# Nanobody variants against a Treponema HigA antidote protein

The target is a HigA family addiction module antidote protein from Treponema sp.

Target sequence: MSGATFPSPGEILRKQFMNTRGISIYRLAKDSGIPATRVSGILRGQRKINAESALRLARYFGNDPEYWLGIQNRYDLAEERRRLTDALSKIRSVS

Starting nanobody, numbered sequentially along the chain: DVQLQASGGGSVQAGGSLRLSCVASQNIEDIPLMGWYRQVPGSQRERVALIVFETPKYAGSVEGRFTISRDNAKNSIYLQMNNLKPEDSAVYYCRAVDPRVYWGQGTQVTVSS

Modelled complex:
């Protein structure tokens, strides 16, 4: 069972990284260099984790940019697959 | 706490193949990132291959020769290493990120010319 139940990147960042360490939006923004408005937007699901944010989050939390881009990509594809099911069924693969 | 156990290392001649296995202590289905790193004495660990959910990525030096795969039923990832070269000799480490970074013990790969 893939994708459909995976939490949003903002939910993961808040629950698994910030809350477990007592890190505020202010502290994350200050120490990572991501603007506070962008951190807030990521947490609310209003902004994507882009490549720059992924690099900064990975450096700050000690993991990989591919982790952050991966959870964002999986979430985005799950959202779009639900929305685009009929439209995609009409596209023929090139051979 | 995720425990990772790597195995499958050994000695082979150049051109040979080995398959590394890494077994996790928990279900890996929802672990976003797992992978293989390697280290020769005196150097830092270098990335060899990652698997981001179902999507593999490779270091340029191993692309086309190595294949990372994931078997959720066995809580394992694998590294199939073909056409091995002496420069592939290293200690290979399994790594997982969920959300913290976890490392397995190393397994030695030695490729003789």
């Amino acid at each position: 069972m893939s994708g459909a139940t995976f939490p949003s990147p903002g939910e993961i960042l808040r629950k698994q990284f910030m809350n477990t360490r007592g890190i505020s939006i202010y502290r994350l923004a200050k120490d990572s260099g991501i603007p506070a408005t962008r951190v807030s937007g990521i947490l609310r699901g209003q902004r994507k984790i882009n490549a720059e944010s992924a690099l900064r989050l990975a450096r700050y939390f000690g993991n990989d940019p591919e982790y952050w881009l991966g959870i964002q990509n999986r979430y985005d594809l799950a959202e779009e697959r639900r929305r685009l099911t009929d439209a995609l069924s009409k596209i023929r693969s090139v051979s | 706490d995720v425990q990772l156990q790597a195995s499958g290392g050994g000695s082979v001649q150049a051109g040979g193949s080995l398959r590394l296995s890494c077994v996790a202590s928990q279900n890996i289905e929802d672990i976003p990132l797992m992978g293989w790193y390697r280290q020769v004495p005196g150097s830092q660990r270098e990335r060899v291959a990652l698997i981001v959910f179902e999507t593999p990525k490779y270091a340029g030096s191993v692309e086309g020769r190595f294949t990372i795969s994931r078997d959720n039923a066995k809580n394992s990832i694998y590294l199939q290493m073909n056409n091995l070269k002496p420069e592939d000799s290293a200690v290979y480490y399994c790594r997982a990120v969920d959300p913290r970074v976890y490392w397995g013990q190393g397994t030695q790969v030695t490729v003789s010319s």

All structures and binding effects described here are computed, and none has been checked by experiment.

## L50K + F53Q

Both mutations fall in the nanobody's CDR2, where Leu50 rests against the target's Glu66 and Phe53 covers the target's Phe6, Gly70, Ile71 and Arg74. The calculation strongly disfavors the pair and yields no reliable complex, so the starting sequence remains the working design. Lysine might seem a natural partner for glutamate, but two hydrophobic side chains become polar at once, which probably costs more than a charge pair could return.

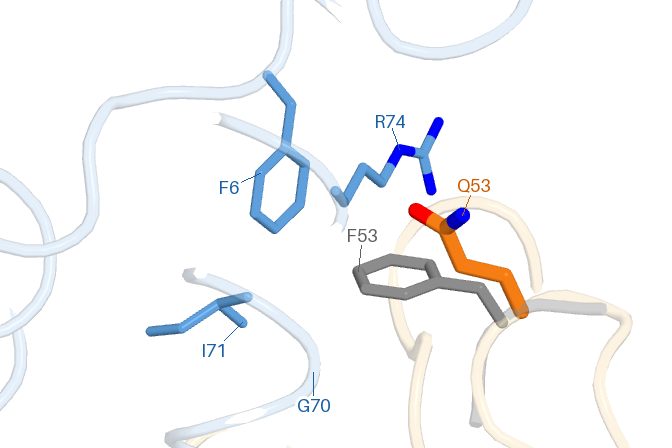
F53Q, with the variant overlaid on the earlier pose near target Phe6, Gly70, Ile71 and Arg74 (old side chain gray, new one orange, target residues blue). Dashes in these pictures mark polar contacts in a single prediction; only those that persist from model to model count as bonds in the text.

## L33W + F53R

Leu33, in CDR1, lies against the target's Asp64, Glu66 and Tyr67; it becomes tryptophan while Phe53 becomes arginine. Predicted affinity is far lower, and the variant is dropped. With no trustworthy pose to inspect, two explanations stay open: tryptophan may crowd its site, or arginine may be repelled by the target's Arg74.

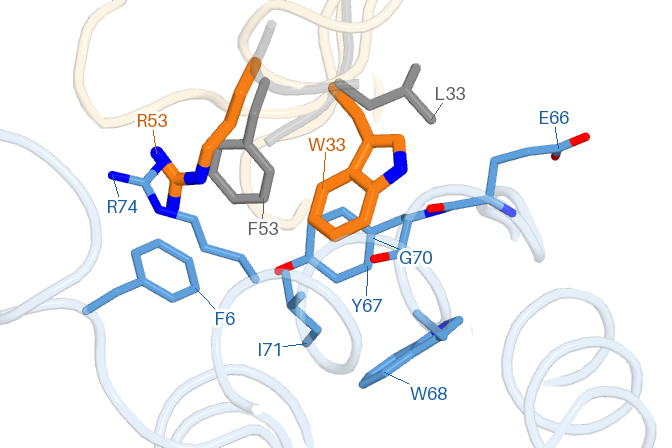
L33W + F53R overlaid on the earlier pose, with target Phe6, Glu66, Tyr67, Trp68, Gly70, Ile71 and Arg74.

## D98T

Asp98, in CDR3, has no consistent contact with the target. With threonine there, the nanobody is predicted to bind better, and D98T enters the working design. Thr98 grazes the target's Phe17 and Tyr67, while the salt bridge from binder Asp30 to target Arg74 disappears. Such light contacts explain little, though a neutral, methyl-bearing side chain may suit these aromatic neighbors better than a carboxylate.

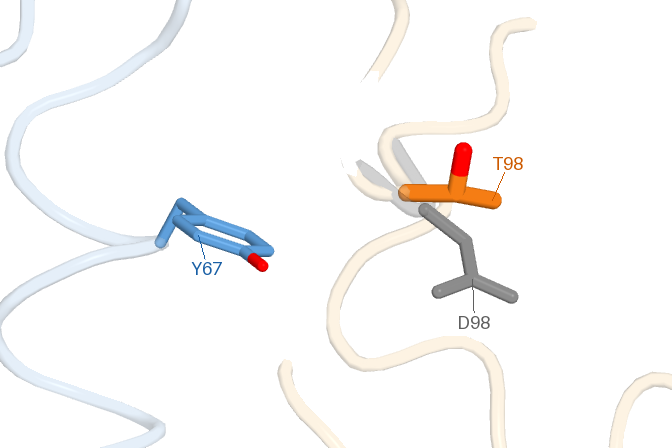
D98T beside the target's Tyr67.

## F53I + P99I

Isoleucine replaces both Phe53, on the target patch around Ile71, and CDR3's Pro99, which leans on the target's Gln16 and Phe17. Predicted affinity is essentially unchanged, and the working design stays as it is.

The pose, however, is different. Ile53 now meets the target's Pro7, Glu11, Ile12, Lys15 and Gln16, while Ile99 sits against Gly70 and forms a backbone hydrogen bond with Arg74. This variant therefore does not show that isoleucine can stand in for phenylalanine at the original site.

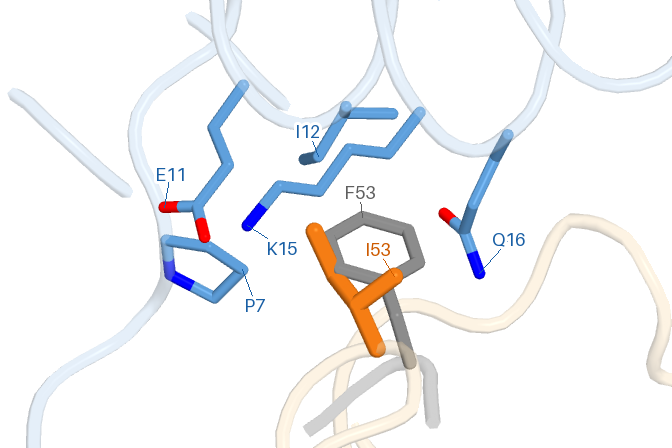
F53I, with the old binder overlaid on the new pose near target Pro7, Glu11, Ile12, Lys15 and Gln16.

## K57I + V101G

In the working design, Lys57 of CDR2 forms a salt bridge with the target's Glu66, and Val101 of CDR3 lightly brushes the target's Gly62 and Asn63. The modelled interaction gets much weaker with these mutations, which are discarded. No dependable binding arrangement emerges. Losing the charge pair could be responsible, as could a CDR3 loosened by glycine.

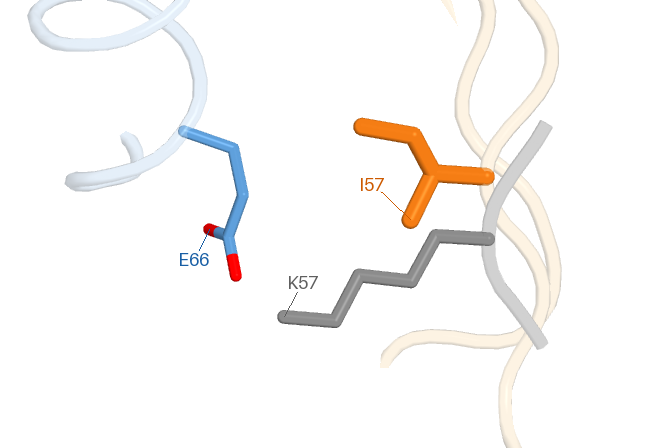
K57I next to the target's Glu66.

## L50K + V101L

Lysine again replaces Leu50 beside the target's Glu66, now with a longer side chain at Val101, near the target's Asn63. This variant is predicted to bind much worse and is set aside. The model cannot place it with any certainty. Both variants carrying Lys50 behave this way, hinting that the position needs nonpolar contact more than an opposite charge, although lysine is never tested alone.

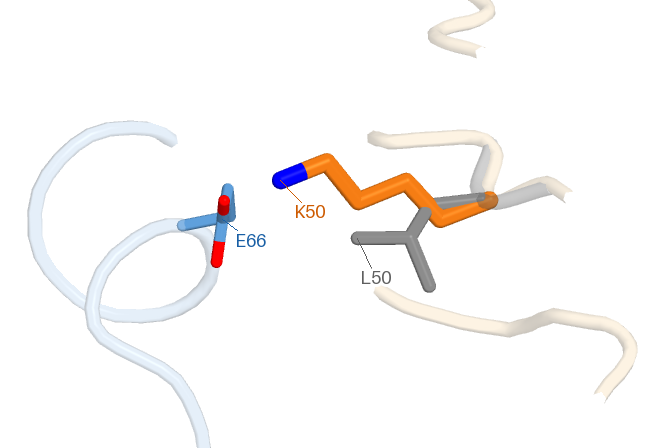
L50K overlaid on the earlier pose beside target Glu66.

## V52A + T98S

Two lightly engaged side chains shrink: Val52 of CDR2, at the edge of the target's Glu66 and Gly70, and Thr98, near the target's Phe17 and Tyr67. Predicted affinity decreases, so neither mutation is kept.

Ala52 retains only a faint contact with Glu66, and Ser98 has no lasting one. The target's Arg74 gains a backbone hydrogen bond from binder Glu29 and recovers its salt bridge with binder Asp30, apparently without making up for the lost nonpolar surface.

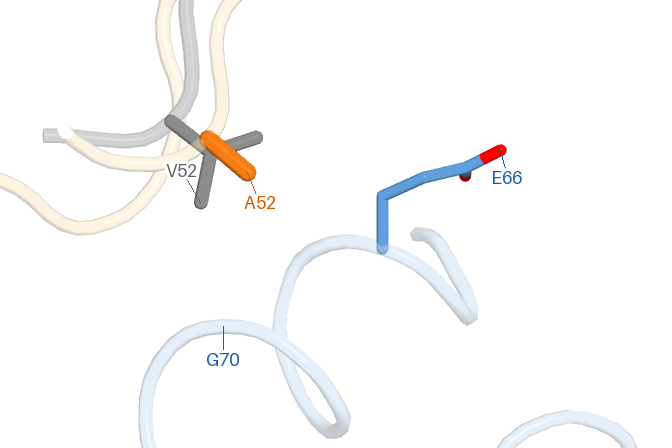
V52A with the target's Glu66 and Gly70.

## L33I + L50F

Leu33 and Leu50 both touch the target's Glu66, and Leu33 also reaches Asp64 and Tyr67. Changing them to isoleucine and phenylalanine is disfavored by the calculation, leaving the working design in place.

The new residues keep the same partners, and binder Val52 settles against Glu66. However, binder Pro32 loses target Ile71, and binder Phe53 loses target Phe6. The altered shapes may shift the neighboring loops, but this pair cannot show which mutation does so.

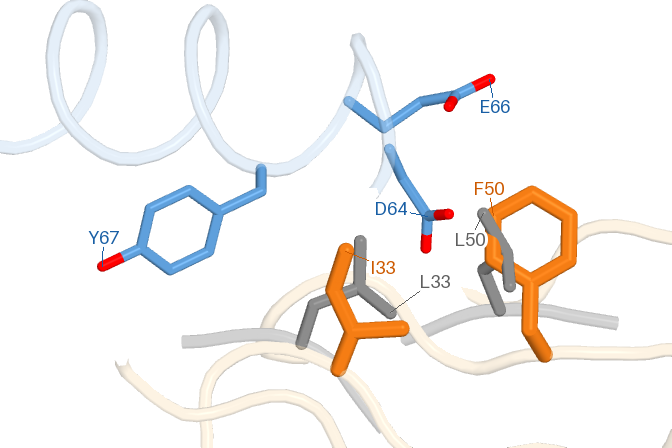
L33I + L50F against target Asp64, Glu66 and Tyr67.

## L33P

Proline alone replaces Leu33, the CDR1 residue lying across the target's Asp64, Glu66 and Tyr67. Predicted affinity falls sharply, and leucine stays. No convincing complex is found. Proline has less reach, lacks a backbone NH and here follows the binder's Pro32, so it may both vacate the site and distort the loop.

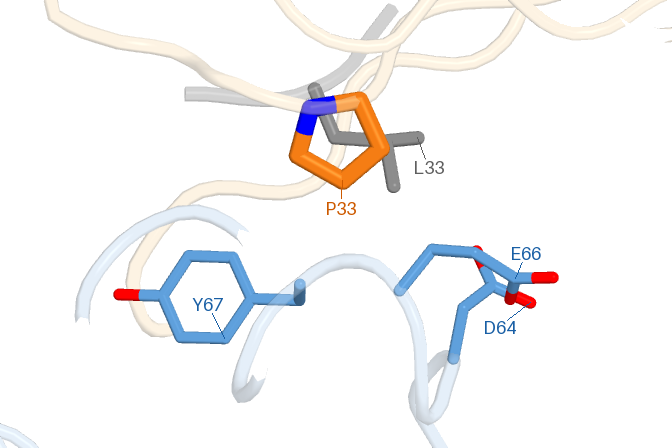
L33P near target Asp64, Glu66 and Tyr67.

## L33E + L50T

The same two leucines flanking the target's Glu66 become glutamate and threonine. The result is a far weaker modelled interaction, and the variant goes no further. Its position on the target is uncertain. Glu33 would bring negative charge up to the target's Asp64 and Glu66, while Thr50 would offer less nonpolar surface; either could contribute.

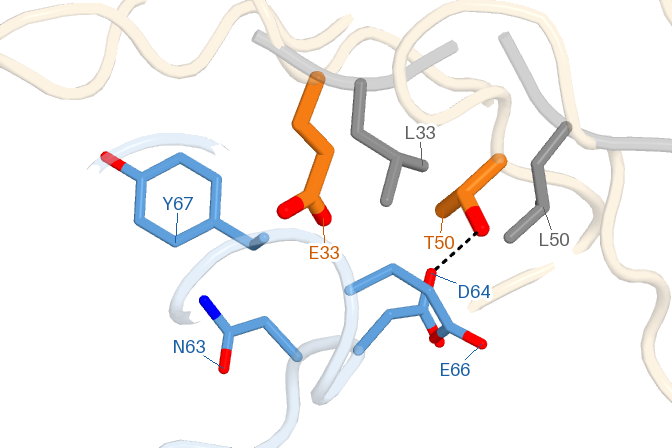
L33E + L50T with target Asn63, Asp64, Glu66 and Tyr67.

## L33M + P99G

Methionine replaces Leu33 over the target's Asp64, Glu66 and Tyr67, and glycine replaces Pro99 next to the target's Gln16 and Phe17. The calculation favors this variant, and both mutations join the working design.

Met33 contacts Asp64 and Tyr67, and the Gly99 backbone hydrogen-bonds to Arg21 in a target loop. Binder Arg100 now lies against Arg21 too, despite their like charges, and binder Glu54 gains a salt bridge with target Arg74. Glycine may free CDR3 to approach that loop, and flexible methionine may fit its site more easily, but their contributions cannot be separated.

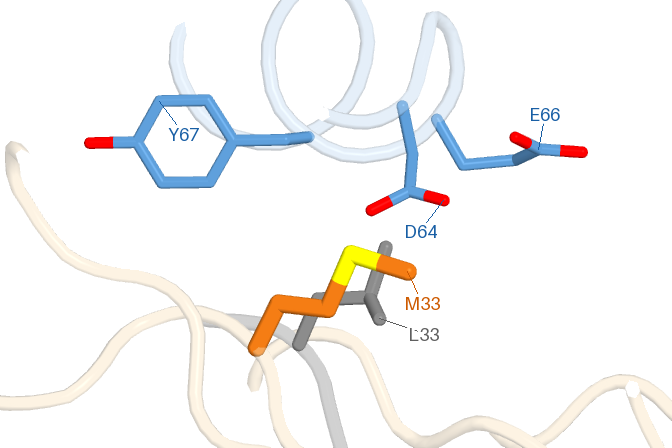
L33M with target Asp64, Glu66 and Tyr67.

## L50F + F53Y

Leu50, against the target's Glu66, becomes phenylalanine, while Phe53, over the target's Phe6, Gly70, Ile71 and Arg74, gains a hydroxyl. Predicted affinity increases, making this the working design.

Phe50 stays against Glu66. Tyr53 keeps Gly70, Ile71 and Arg74 but loses Phe6, and the binder's Glu54 salt bridge goes. A ring at 50 may cover the glutamate's methylene groups more fully. L50F was disfavored alongside L33I, so its effect may depend on its neighbors, or isoleucine may have caused that loss.

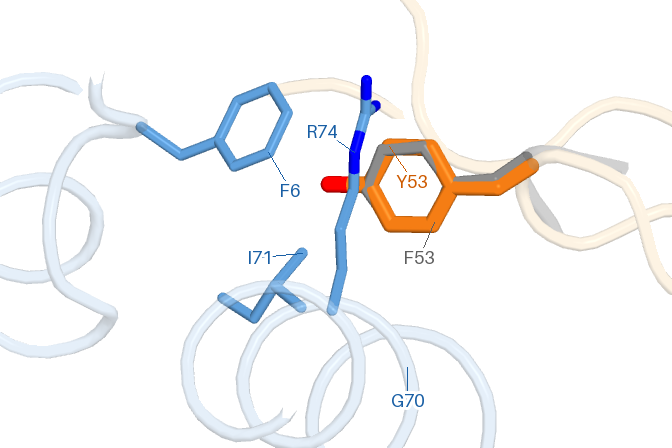
F53Y with target Phe6, Gly70, Ile71 and Arg74.

## F50W + G99N

Both positions grow: Phe50, which rests on the target's Glu66, and Gly99, whose backbone bonds to the target's Arg21. The variant is predicted to bind worse and is not adopted.

Asn99 keeps the Arg21 bond, hydrogen-bonds to the backbone of target Gln16, and contacts Gln16 and Phe17. Binder Met33 also reaches Glu66, but Trp50 only skims it. Poor seating of the larger ring, or a backbone less comfortable without glycine, may outweigh the added contacts.

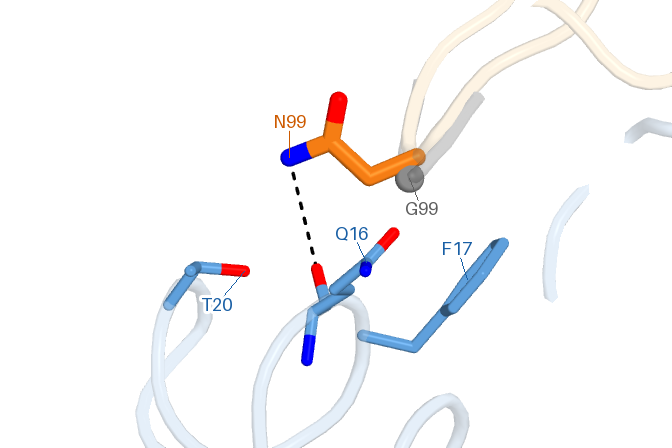
G99N near target Gln16, Phe17 and Thr20.

## Y53F

This mutation removes the hydroxyl from Tyr53, which lies on the target's Gly70, Ile71 and Arg74. Predicted affinity is about the same, and the working design keeps tyrosine. Phe53 regains target Phe6, and the salt bridge from binder Glu54 to Arg74 returns. The hydroxyl thus seems dispensable, which points to L50F as the main source of the gain from L50F + F53Y.

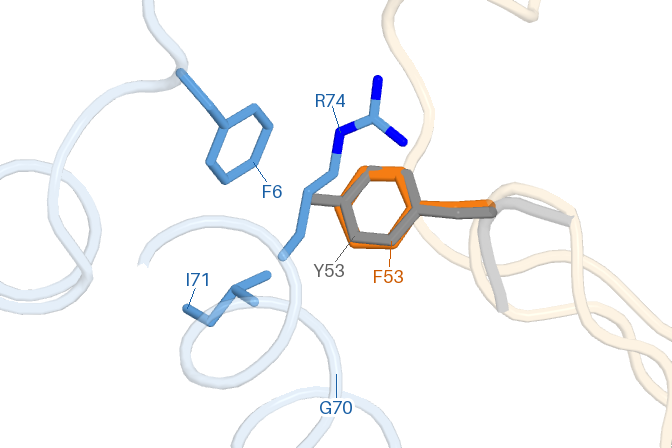
Y53F with target Phe6, Gly70, Ile71 and Arg74.

## Y53S

Serine keeps a hydroxyl at position 53 but removes the ring that covers the target's Gly70, Ile71 and Arg74. The modelled interaction gets weaker, so Tyr53 is retained. Ser53 hydrogen-bonds to the backbone of Gly70 and gives up the packing. Because glycine has no side chain, this stretch of helix plausibly offers a flat surface that a ring fills better than a small polar group.

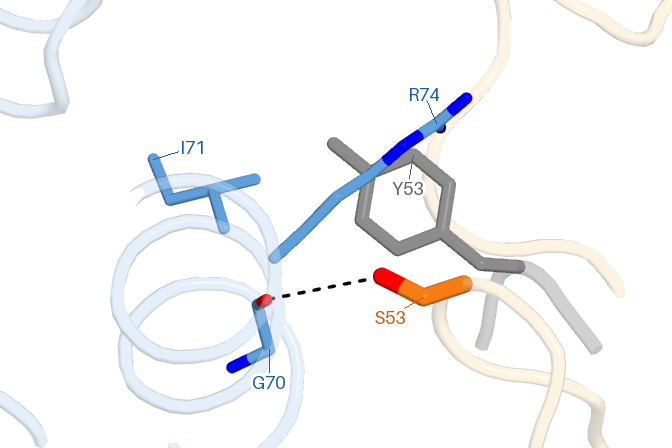
Y53S with target Gly70, Ile71 and Arg74.

## F50Y + R100W

Phe50, beside the target's Glu66, gains a hydroxyl, and tryptophan replaces CDR3's Arg100, which lies against the similarly charged target Arg21. Predicted affinity is much lower, and both mutations are rejected. No well-defined pose remains to show why. Removing a like charge brings no net benefit here, perhaps because the indole or the added hydroxyl cannot be accommodated.

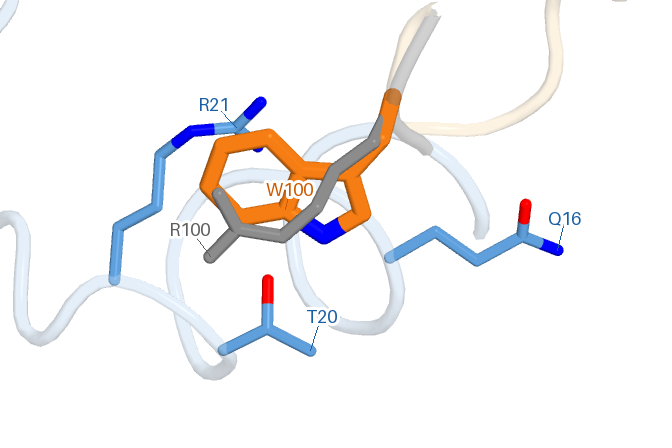
R100W overlaid on the earlier pose near target Gln16, Thr20 and Arg21.

## P32T + R100I

Pro32, in CDR1, contacts the target's Tyr67 and Ile71. It becomes threonine, while Arg100, alongside the target's Arg21, becomes isoleucine. The calculation disfavors the combination, and the working design is unchanged.

Thr32 holds Tyr67 but loses Ile71, Ile100 scarcely reaches Arg21, and binder Tyr53 loses target Gly70. Proline may help position the binder along the helix, and arginine's long side chain may supply enough contact to offset its charge.

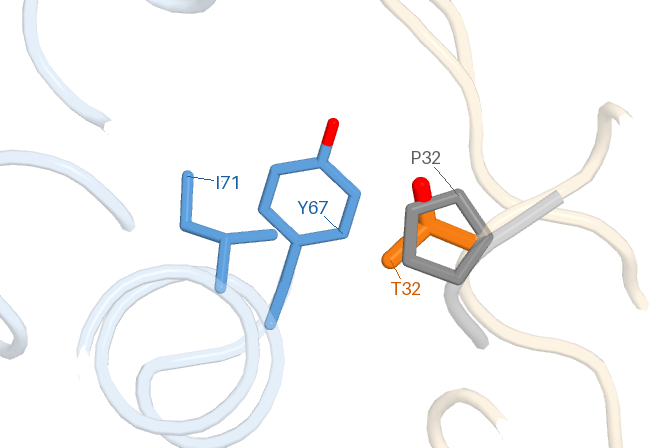
P32T with target Tyr67 and Ile71.

## The resulting design

The best design carries L33M + L50F + F53Y + D98T + P99G. It is predicted to bind far better than the starting nanobody, and its interface is modelled with confidence.

Final sequence: DVQLQASGGGSVQAGGSLRLSCVASQNIEDIPMMGWYRQVPGSQRERVAFIVYETPKYAGSVEGRFTISRDNAKNSIYLQMNNLKPEDSAVYYCRAVTGRVYWGQGTQVTVSS

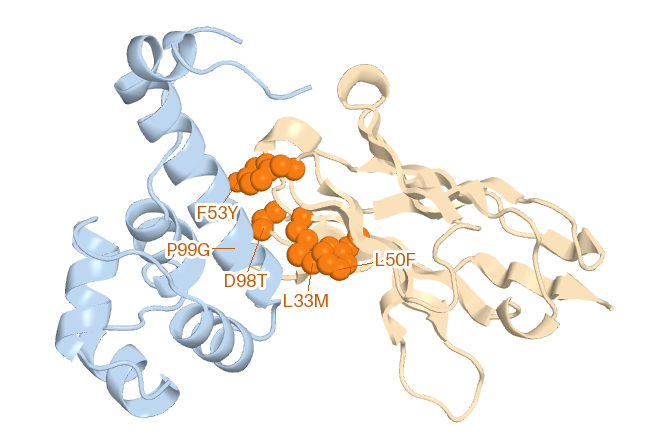
The whole final complex, with the target pale blue, the binder pale orange and side chains that differ from the start as orange spheres.

## What the predictions favor

The central site is the target helix bearing Glu66, Tyr67, Gly70, Ile71 and Arg74, and the predictions favor covering it with well-fitted, largely nonpolar side chains. On the binder, that means proline at 32, methionine at 33, phenylalanine at 50 and either phenylalanine or tyrosine at 53, with Val97 against the target's Tyr67 and Asn63.

Charge pairing comes from the binder's Arg47, with target Asp64 and Glu66, and Arg95, with Asp64. Neither arginine is mutated, so their importance is inferred from the structures. Salt bridges to the target's Arg74 come and go without tracking predicted affinity.

In CDR3, threonine is favored over aspartate at 98. The best design also has glycine at 99 and arginine at 100 to meet the target's Arg21, and valine at 101 beside its Asn63.

The clearest things to avoid are proline at binder position 33 and serine at 53, each disfavored on its own. Evidence from paired mutations also argues against charged or small polar residues at 33, 50 and 53, tryptophan at 33, 50 or 100, and rings larger than phenylalanine at 50. Added hydrogen bonds and salt bridges do not rescue the variants that lose close packing.